User: What chemical problem does this site on the Polymerase beta nucleotidyltransferase domain-containing protein from the PVC group pose for a 66-residue minibinder?

Target: MDDLSDIIERLVESEVDFVLVGGLAAVTHGSSMTTQDIDICCDFSSKNLLRIQAALAGLHPVHRMTTHQVPLELTETNSQALKNLYLDTDWGQLDCLGEILGLGSFEEVKQRSETIVLDGMECLILRIDALITAKEAMSRPKDIETIKQLKAIQRENT

Starting design: QNPDDAEDEERFERTVDQFLFIFKIYKEKKNEEEIEELKDEMEKQMEDEFGEDRLREFMRLLKELQ

Predicted structure:
């Protein structure tokens, strides 16, 4: 039930530099949509990517884009080519993005984030206005209801 | 072009980037039979998800890595 927050705990404990985005960020802001996936924006330095790999130790992470079940095996050298990382783990999906459409690079995303406490842990989450911007830039039909909910929440908070 | 092509094109590009990354790892560490098995699976996935024209583009990019 709390496998998603357990993954986040692993990321925090491994000192991964990241911001919560996507569906889990929307739910955290009060959207009623459910999600089984964690989306983060993070620094794609080899150091940070290797920390992500360490955080997932024992969870059997595999690259989810192929059906071939290829294990996650990053090195300092091979990680330099990555721009995004899409994983299945024993505790659920983790998608890592180096840039967010509509917002920009990880540094720009961090500037539009805020600190929250999830299950006693501090982590960064994309602010609600930036999350709306990102979902509108994606222009996906499945996000229409989430965008409406976020806008309603935003109006209540102002 | 189709009004939905922008989303499909971005999805295609992300898929190709991941497939090429994984293929490079396999070429470095695996034998030829394992590499060919991965390649066949990726080509089937690419055709099923994106169609024959985009499969041909992916196959051209794979050939450039060899």
């Amino acid at each position: 039930m709390d496998d998603l927050s357990d993954i986040i705990e692993r990321l925090v404990e491994s000192e991964v530099d990241f911001v919560l985005v996507g569906g889990l960020a929307a739910v955290t802001h009060g959207s009623s949509m459910t999600t089984q996936d964690i989306d983060i924006c993070c620094d794609f330095s080899s150091k940070n990517l290797l920390r992500i790999q360490a955080a997932l130790a024992g969870l059997h992470p595999v690259h989810r884009m192929t059906t071939h079940q290829v294990p996650l095996e990053l090195t300092e050298t091979n990680s330099q080519a990555l721009k995004n990382l899409y994983l299945d783990t024993d505790w659920g999906q983790l998608d890592c993005l180096g840039e967010i459409l509509g917002l920009g690079s990880f540094e720009e995303v961090k500037q539009r984030s805020e600190t929250i406490v999830l299950d006693g842990m501090e982590c960064l989450i994309l602010r609600i206005d930036a999350l709306i911007t990102a979902k509108e830039a994606m222009s996906r039909p499945k996000d229409i209801e989430t965008i409406k909910q976020l806008k309603a929440i935003q109006r209540e908070n102002t | 072009q189709n009004p939905d092509d922008a989303e499909d094109e971005e999805r295609f590009e992300r898929t190709v980037d991941q497939f090429l990354f994984i293929f490079k790892i396999y070429k470095e560490k695996k034998n030829e039979e394992e590499i060919e098995e991965l390649k066949d699976e990726m080509e089937k996935q690419m055709e099923d998800e994106f169609g024959e024209d985009r499969l041909r583009e992916f196959m051209r990019l794979l050939k450039e890595l060899q």

Expert: Much of the site consists of loops, where greasy side chains lie among polar groups and exposed backbone. A helical binder has to cover the greasy parts while replacing the hydrogen bonds that the polar parts make with water. All structures here are modeled, and every effect on binding is an estimate that no experiment has tested.

User: What do Q18M and I25V do to the starting design?

Expert: They are predicted to weaken binding, and the variant cannot be placed reliably on the target. In the starting design, binder Gln18 rests against target Met65 and Tyr86 and hydrogen-bonds to the Asn84 backbone, while binder Ile25 only grazes Asn78. Methionine lacks the amide for that bond, a plausible cause, although the two edits cannot be separated. The starting design remains the working design.

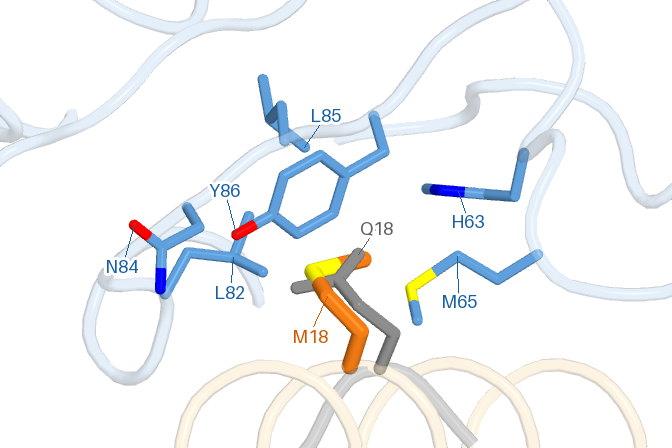
Q18M near target Met65, Asn84 and Tyr86, with the old side chain gray, the new one orange and target residues blue. These views use one predicted model apiece and draw its polar contacts as dashes; the text counts only contacts that most of the models share.

User: How about E10F with R14N?

Expert: This pair is predicted to strengthen binding. Binder Glu10 hardly reaches target Leu101, whereas Phe10 lies against Glu99, Leu101 and Met138. Binder Arg14 only brushes target Tyr86, but Asn14 touches Asn84 and hydrogen-bonds to it. Elsewhere, binder Glu7 and Leu38 gain contacts and Gln45 loses a hydrogen bond. A ring on a largely greasy patch and an amide facing an amide could both help. Both edits enter the working design.

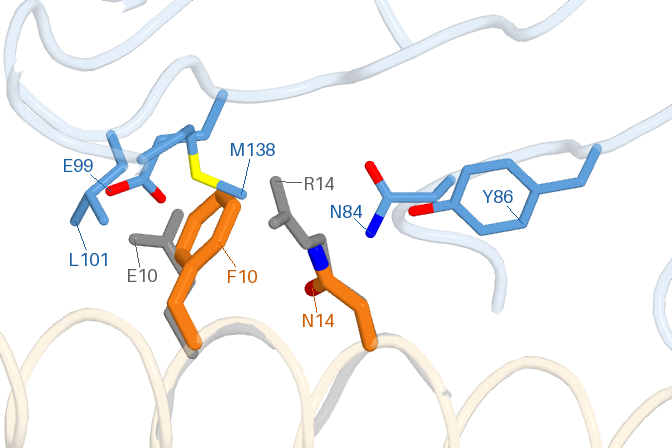
E10F and R14N near target Asn84, Tyr86, Glu99, Leu101 and Met138, with the old binder laid onto the new pose.

User: What happens with F10A and E41N?

Expert: Binding is predicted to weaken sharply, with no dependable placement of the binder. Alanine removes the ring that covers target Leu101 and Met138. Binder Glu41, on the second helix, lies along target Thr66, Thr67 and His68, hydrogen-bonding to the last two side chains and the Thr67 backbone. Asparagine is shorter and uncharged, so it may not sustain that network. Either loss could matter, and neither edit is kept.

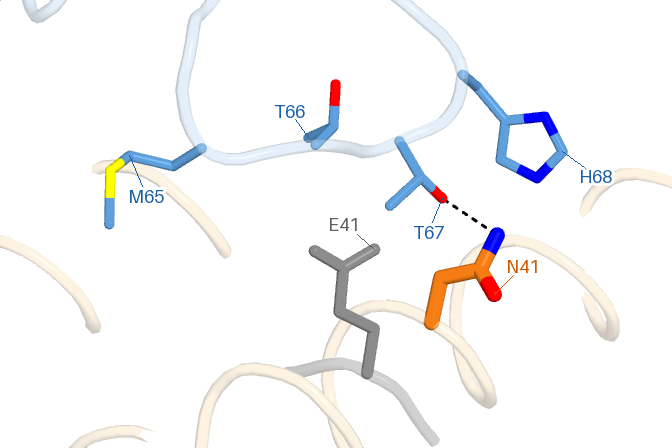
E41N beside target Met65, Thr66, Thr67 and His68.

User: And D17N alone?

Expert: It is predicted to strengthen binding. Binder Asp17 forms a salt bridge with target Lys83. Asn17 gives that up, but hydrogen-bonds to the backbone of Ala81 and Lys83 and nestles against Leu82 and Lys83. An amide can donate hydrogen bonds, which a charged carboxylate cannot, and gripping the backbone seems to be worth more here than pairing with a flexible lysine. The working design takes on D17N.

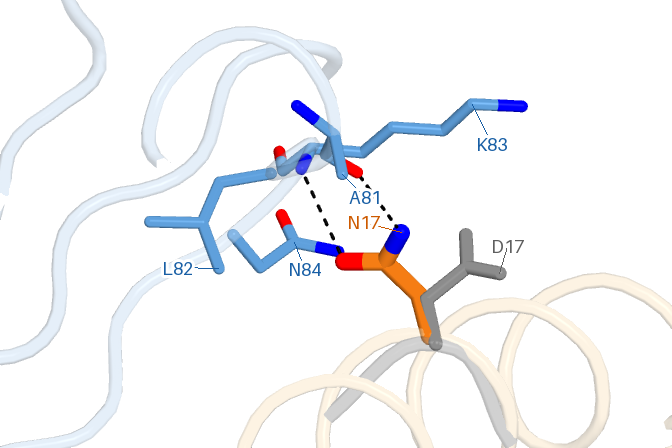
D17N beside target Ala81, Leu82, Lys83 and Asn84.

User: What comes of F21Y together with Y26L?

Expert: Predicted binding stays about the same. Binder Phe21 touches target His63, Leu74, Asn78 and Leu82; Tyr21 loses Leu74 but adds a hydrogen bond to Asn78. Binder Leu26 keeps the tyrosine's contact with target Val70 and loses His68, which gains a hydrogen bond with the backbone of binder Leu38. Gains and losses may cancel, and the working design is unchanged.

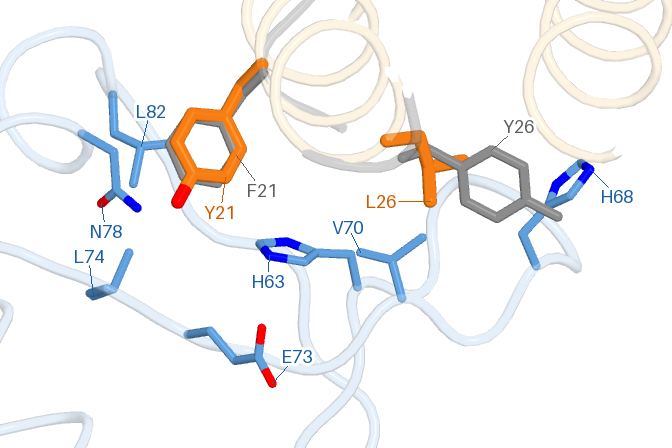
F21Y and Y26L among target His63, His68, Val70, Leu74, Asn78 and Leu82.

User: What does F21H do?

Expert: Histidine here is predicted to strengthen binding. Binder His21 gives up the phenylalanine's contacts with target His63 and Leu74, stays against Asn78 and Leu82, and hydrogen-bonds to the Asn78 backbone. Binder Asn14 also gains a bond to target Tyr86. A smaller polar ring may suit this partly polar spot, though a hydrogen bond is no guarantee, since the Tyr21 variant has one too. F21H is carried forward.

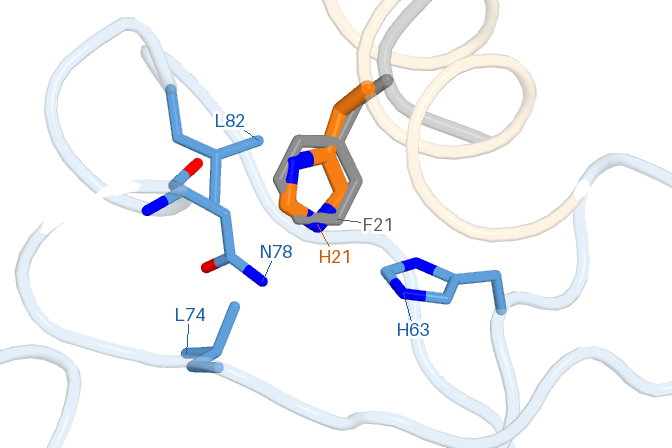
F21H beside target His63, Leu74, Asn78 and Leu82.

User: How does the variant with Q18R and E41K fare?

Expert: It is predicted to weaken binding greatly, and how it would sit on the target is uncertain. Arginine puts a longer, charged group where binder Gln18 fits between target Met65 and Tyr86 and bonds to the Asn84 backbone. Lysine reverses the charge of binder Glu41 and cannot accept hydrogen bonds from target Thr67 or His68. Either could disrupt the interface, and both are discarded.

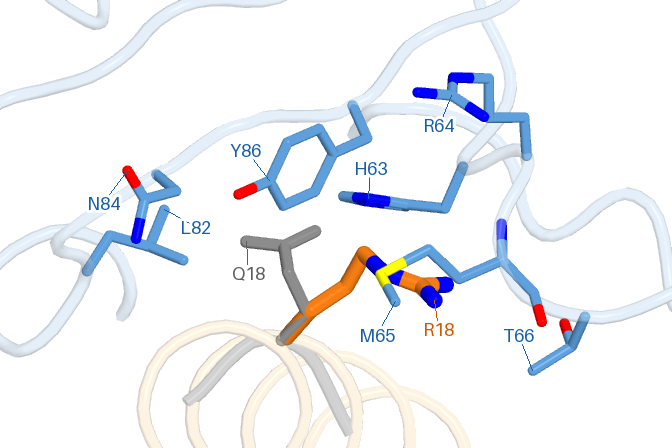
Q18R near target Met65, Asn84 and Tyr86, with the variant laid onto the earlier design's pose.

User: What about F10Y and L38S?

Expert: They leave predicted binding essentially level. Binder Tyr10 retains the ring contacts with target Glu99, Leu101 and Met138 and adds a hydrogen bond to the Glu99 backbone. Binder Leu38 leans on target Thr66 and His68, while the small Ser38 has no lasting contact. One edit may offset the other, or both may matter little. The working design keeps Phe10 and Leu38.

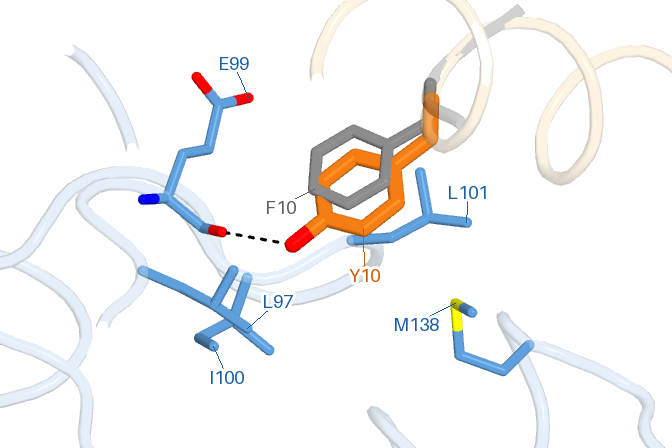
F10Y beside target Glu99, Leu101 and Met138.

User: What is the effect of E7A with E37D?

Expert: Together they are predicted to strengthen binding. Binder Glu7 touches target Leu101 and Met138, and Ala7 keeps only Met138. Binder Glu37 merely skims target His68, while the shorter Asp37 hydrogen-bonds to it. New bonds also link binder Asp4 to target Ser139 and binder Arg11 to the Met138 backbone. Taking a charge off a greasy patch may help, as may a better placed carboxylate, but their shares are unknown. Both join the working design.

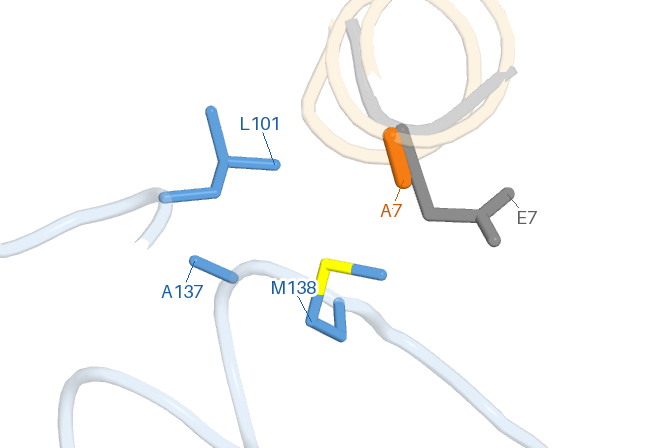
E7A beside target Leu101, Ala137 and Met138.

User: And L38Q combined with E41H?

Expert: This variant is predicted to weaken binding by a large margin. Binder Gln38 trades the leucine's contacts with target Thr66 and His68 for a hydrogen bond to Thr67. Binder His41 touches Thr67 but makes none of the glutamate's hydrogen bonds. The first helix is affected too: binder Ile22 and Ile25 lose target Val70, and Ile22 replaces Phe19 against Thr66. Since the Ser38 variant is tolerated, losing Glu41 is the likelier cause, though it is never replaced alone. Neither edit is retained.

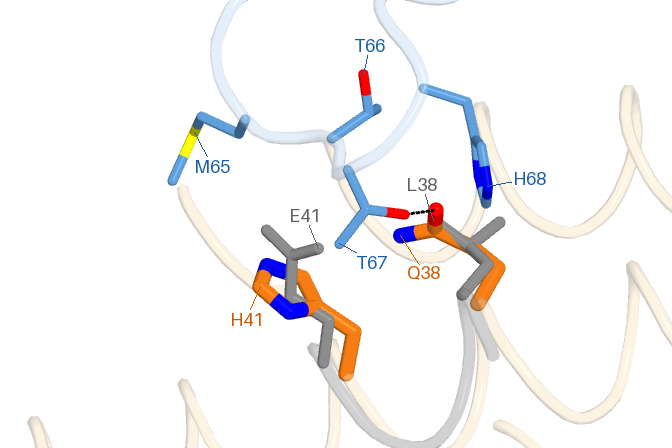
L38Q and E41H along target Met65, Thr66, Thr67 and His68.

User: What do D5S and I25L do?

Expert: There is no clear change in predicted binding. Binder position 5 has no persistent target contact as either aspartate or serine. Binder Leu25 meets target Val70 just as Ile25 does, so either greasy shape seems adequate. Binder Phe10 picks up target Ile100 without evident benefit, and the working design stays as it is.

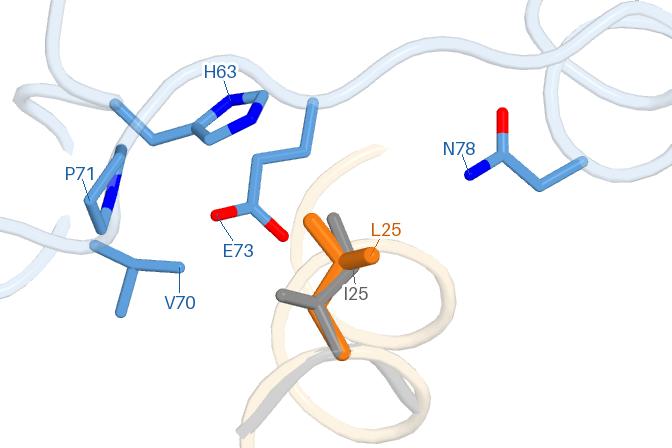
I25L near target His63, Val70, Glu73 and Asn78.

User: What about A6P?

Expert: Predicted binding hardly moves. Alanine and proline at binder position 6 both make only glancing contact with target Leu101, and the bond from binder Asp4 to target Ser139 disappears. Proline is often tolerated near the start of a helix, which may apply here. The edit is not adopted.

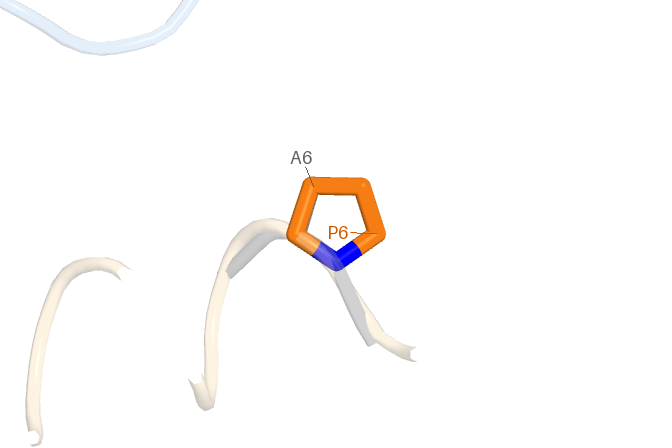
A6P, with no target residue close enough to be drawn.

User: How do T15A and F19Y compare with the working design?

Expert: They come out about even in predicted binding. Binder Ala15 scarcely reaches target Met65, which Thr15 sits against. Binder Tyr19 covers Met65 and Thr66 as Phe19 does, while binder Met42 loses Thr66. The retained ring may provide enough cover for this loop. Both edits are left out.

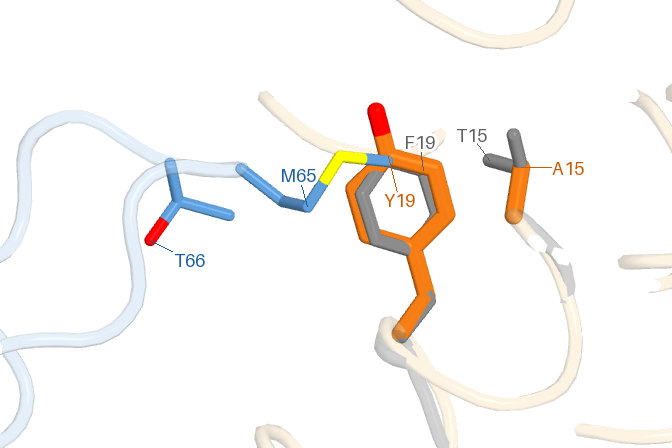
T15A and F19Y beside target Met65 and Thr66.

User: What if A6P is paired with N14H?

Expert: Predicted binding is much the same. Binder Pro6 again just brushes target Leu101, and Asp4 loses its bond to target Ser139. Binder Asn14 hydrogen-bonds to target Asn84 and Tyr86; His14 stays against Asn84, bonding to it through the binder's backbone, and loses the Tyr86 bond. That bond therefore looks dispensable. The working design keeps Ala6 and Asn14.

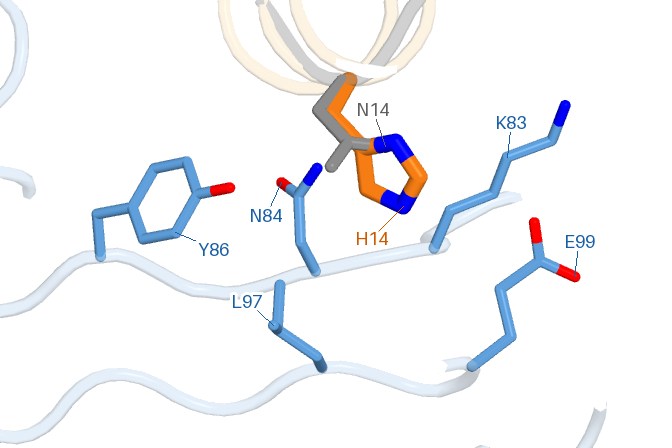
N14H near target Lys83, Asn84, Tyr86 and Glu99.

User: And D4N with F19Y?

Expert: The pair makes no appreciable difference to predicted binding. Binder Asn4 loses the aspartate's hydrogen bond to target Ser139 and only grazes it. Binder Tyr19 preserves the contacts with target Met65 and Thr66, while binder Gln45 loses its bond to the Met65 backbone. These bonds may be too exposed to water to add much. Neither edit is taken forward.

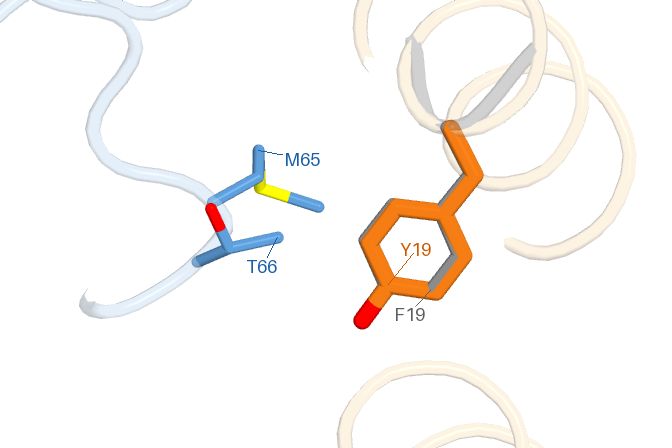
F19Y against target Met65 and Thr66.

User: What happens with A6P and E28A?

Expert: Binding is predicted to remain about where it is. Binder position 28 makes no steady target contact with either side chain. Binder Pro6 stays at the fringe of target Leu101, and the bond between binder Asp4 and target Ser139 is again lost at no apparent cost. The working design is unchanged.

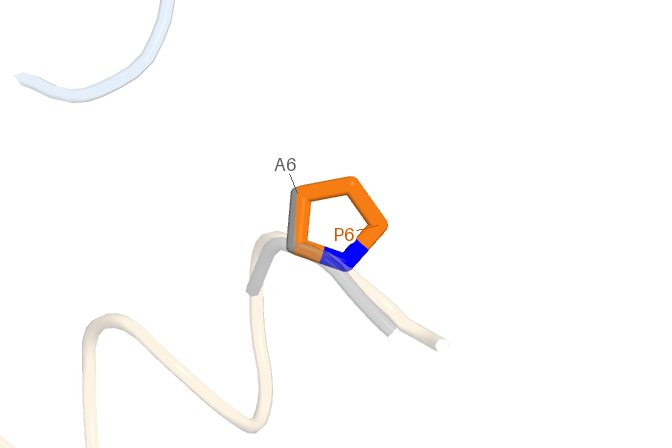
A6P on the binder, with no target residue near enough to show.

User: Which design is best overall?

Expert: The working design carrying E7A, E10F, R14N, D17N, F21H and E37D. It is predicted to bind far more strongly than the starting design, with a confidently modeled interface.

Final design: QNPDDAADEFRFENTVNQFLHIFKIYKEKKNEEEIEDLKDEMEKQMEDEFGEDRLREFMRLLKELQ

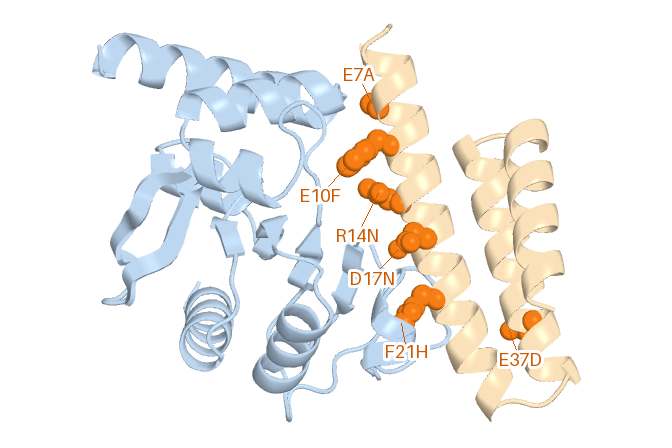
The whole final complex, with the target pale blue, the binder pale orange and side chains that differ from the start as orange spheres.

User: So what does this target want from a binder?

Expert: On the binder's first helix, the predictions favor an aromatic ring at position 10 over target Leu101 and Met138, with a small alanine at 7. Neutral polar side chains suit the middle: Asn14 and Gln18 at target Asn84 and Tyr86, and Asn17 along the Ala81 and Lys83 backbone. Binder His21 is favored beside target Asn78 and Leu82, although its hydrogen bond is absent from the final model. A ring at binder position 19 covers target Met65 and Thr66, and greasy residues at 22 and 25 cover Val70.

On the second helix, the predictions favor carboxylates, with Glu41 bonding to target Thr67 and His68, and Asp37 to His68. Binder positions 4, 5, 6 and 28 appear forgiving. Avoid replacing binder Gln18 or Glu41, or stripping the ring from position 10: every variant that does so is predicted to weaken binding, though each also carries a second edit.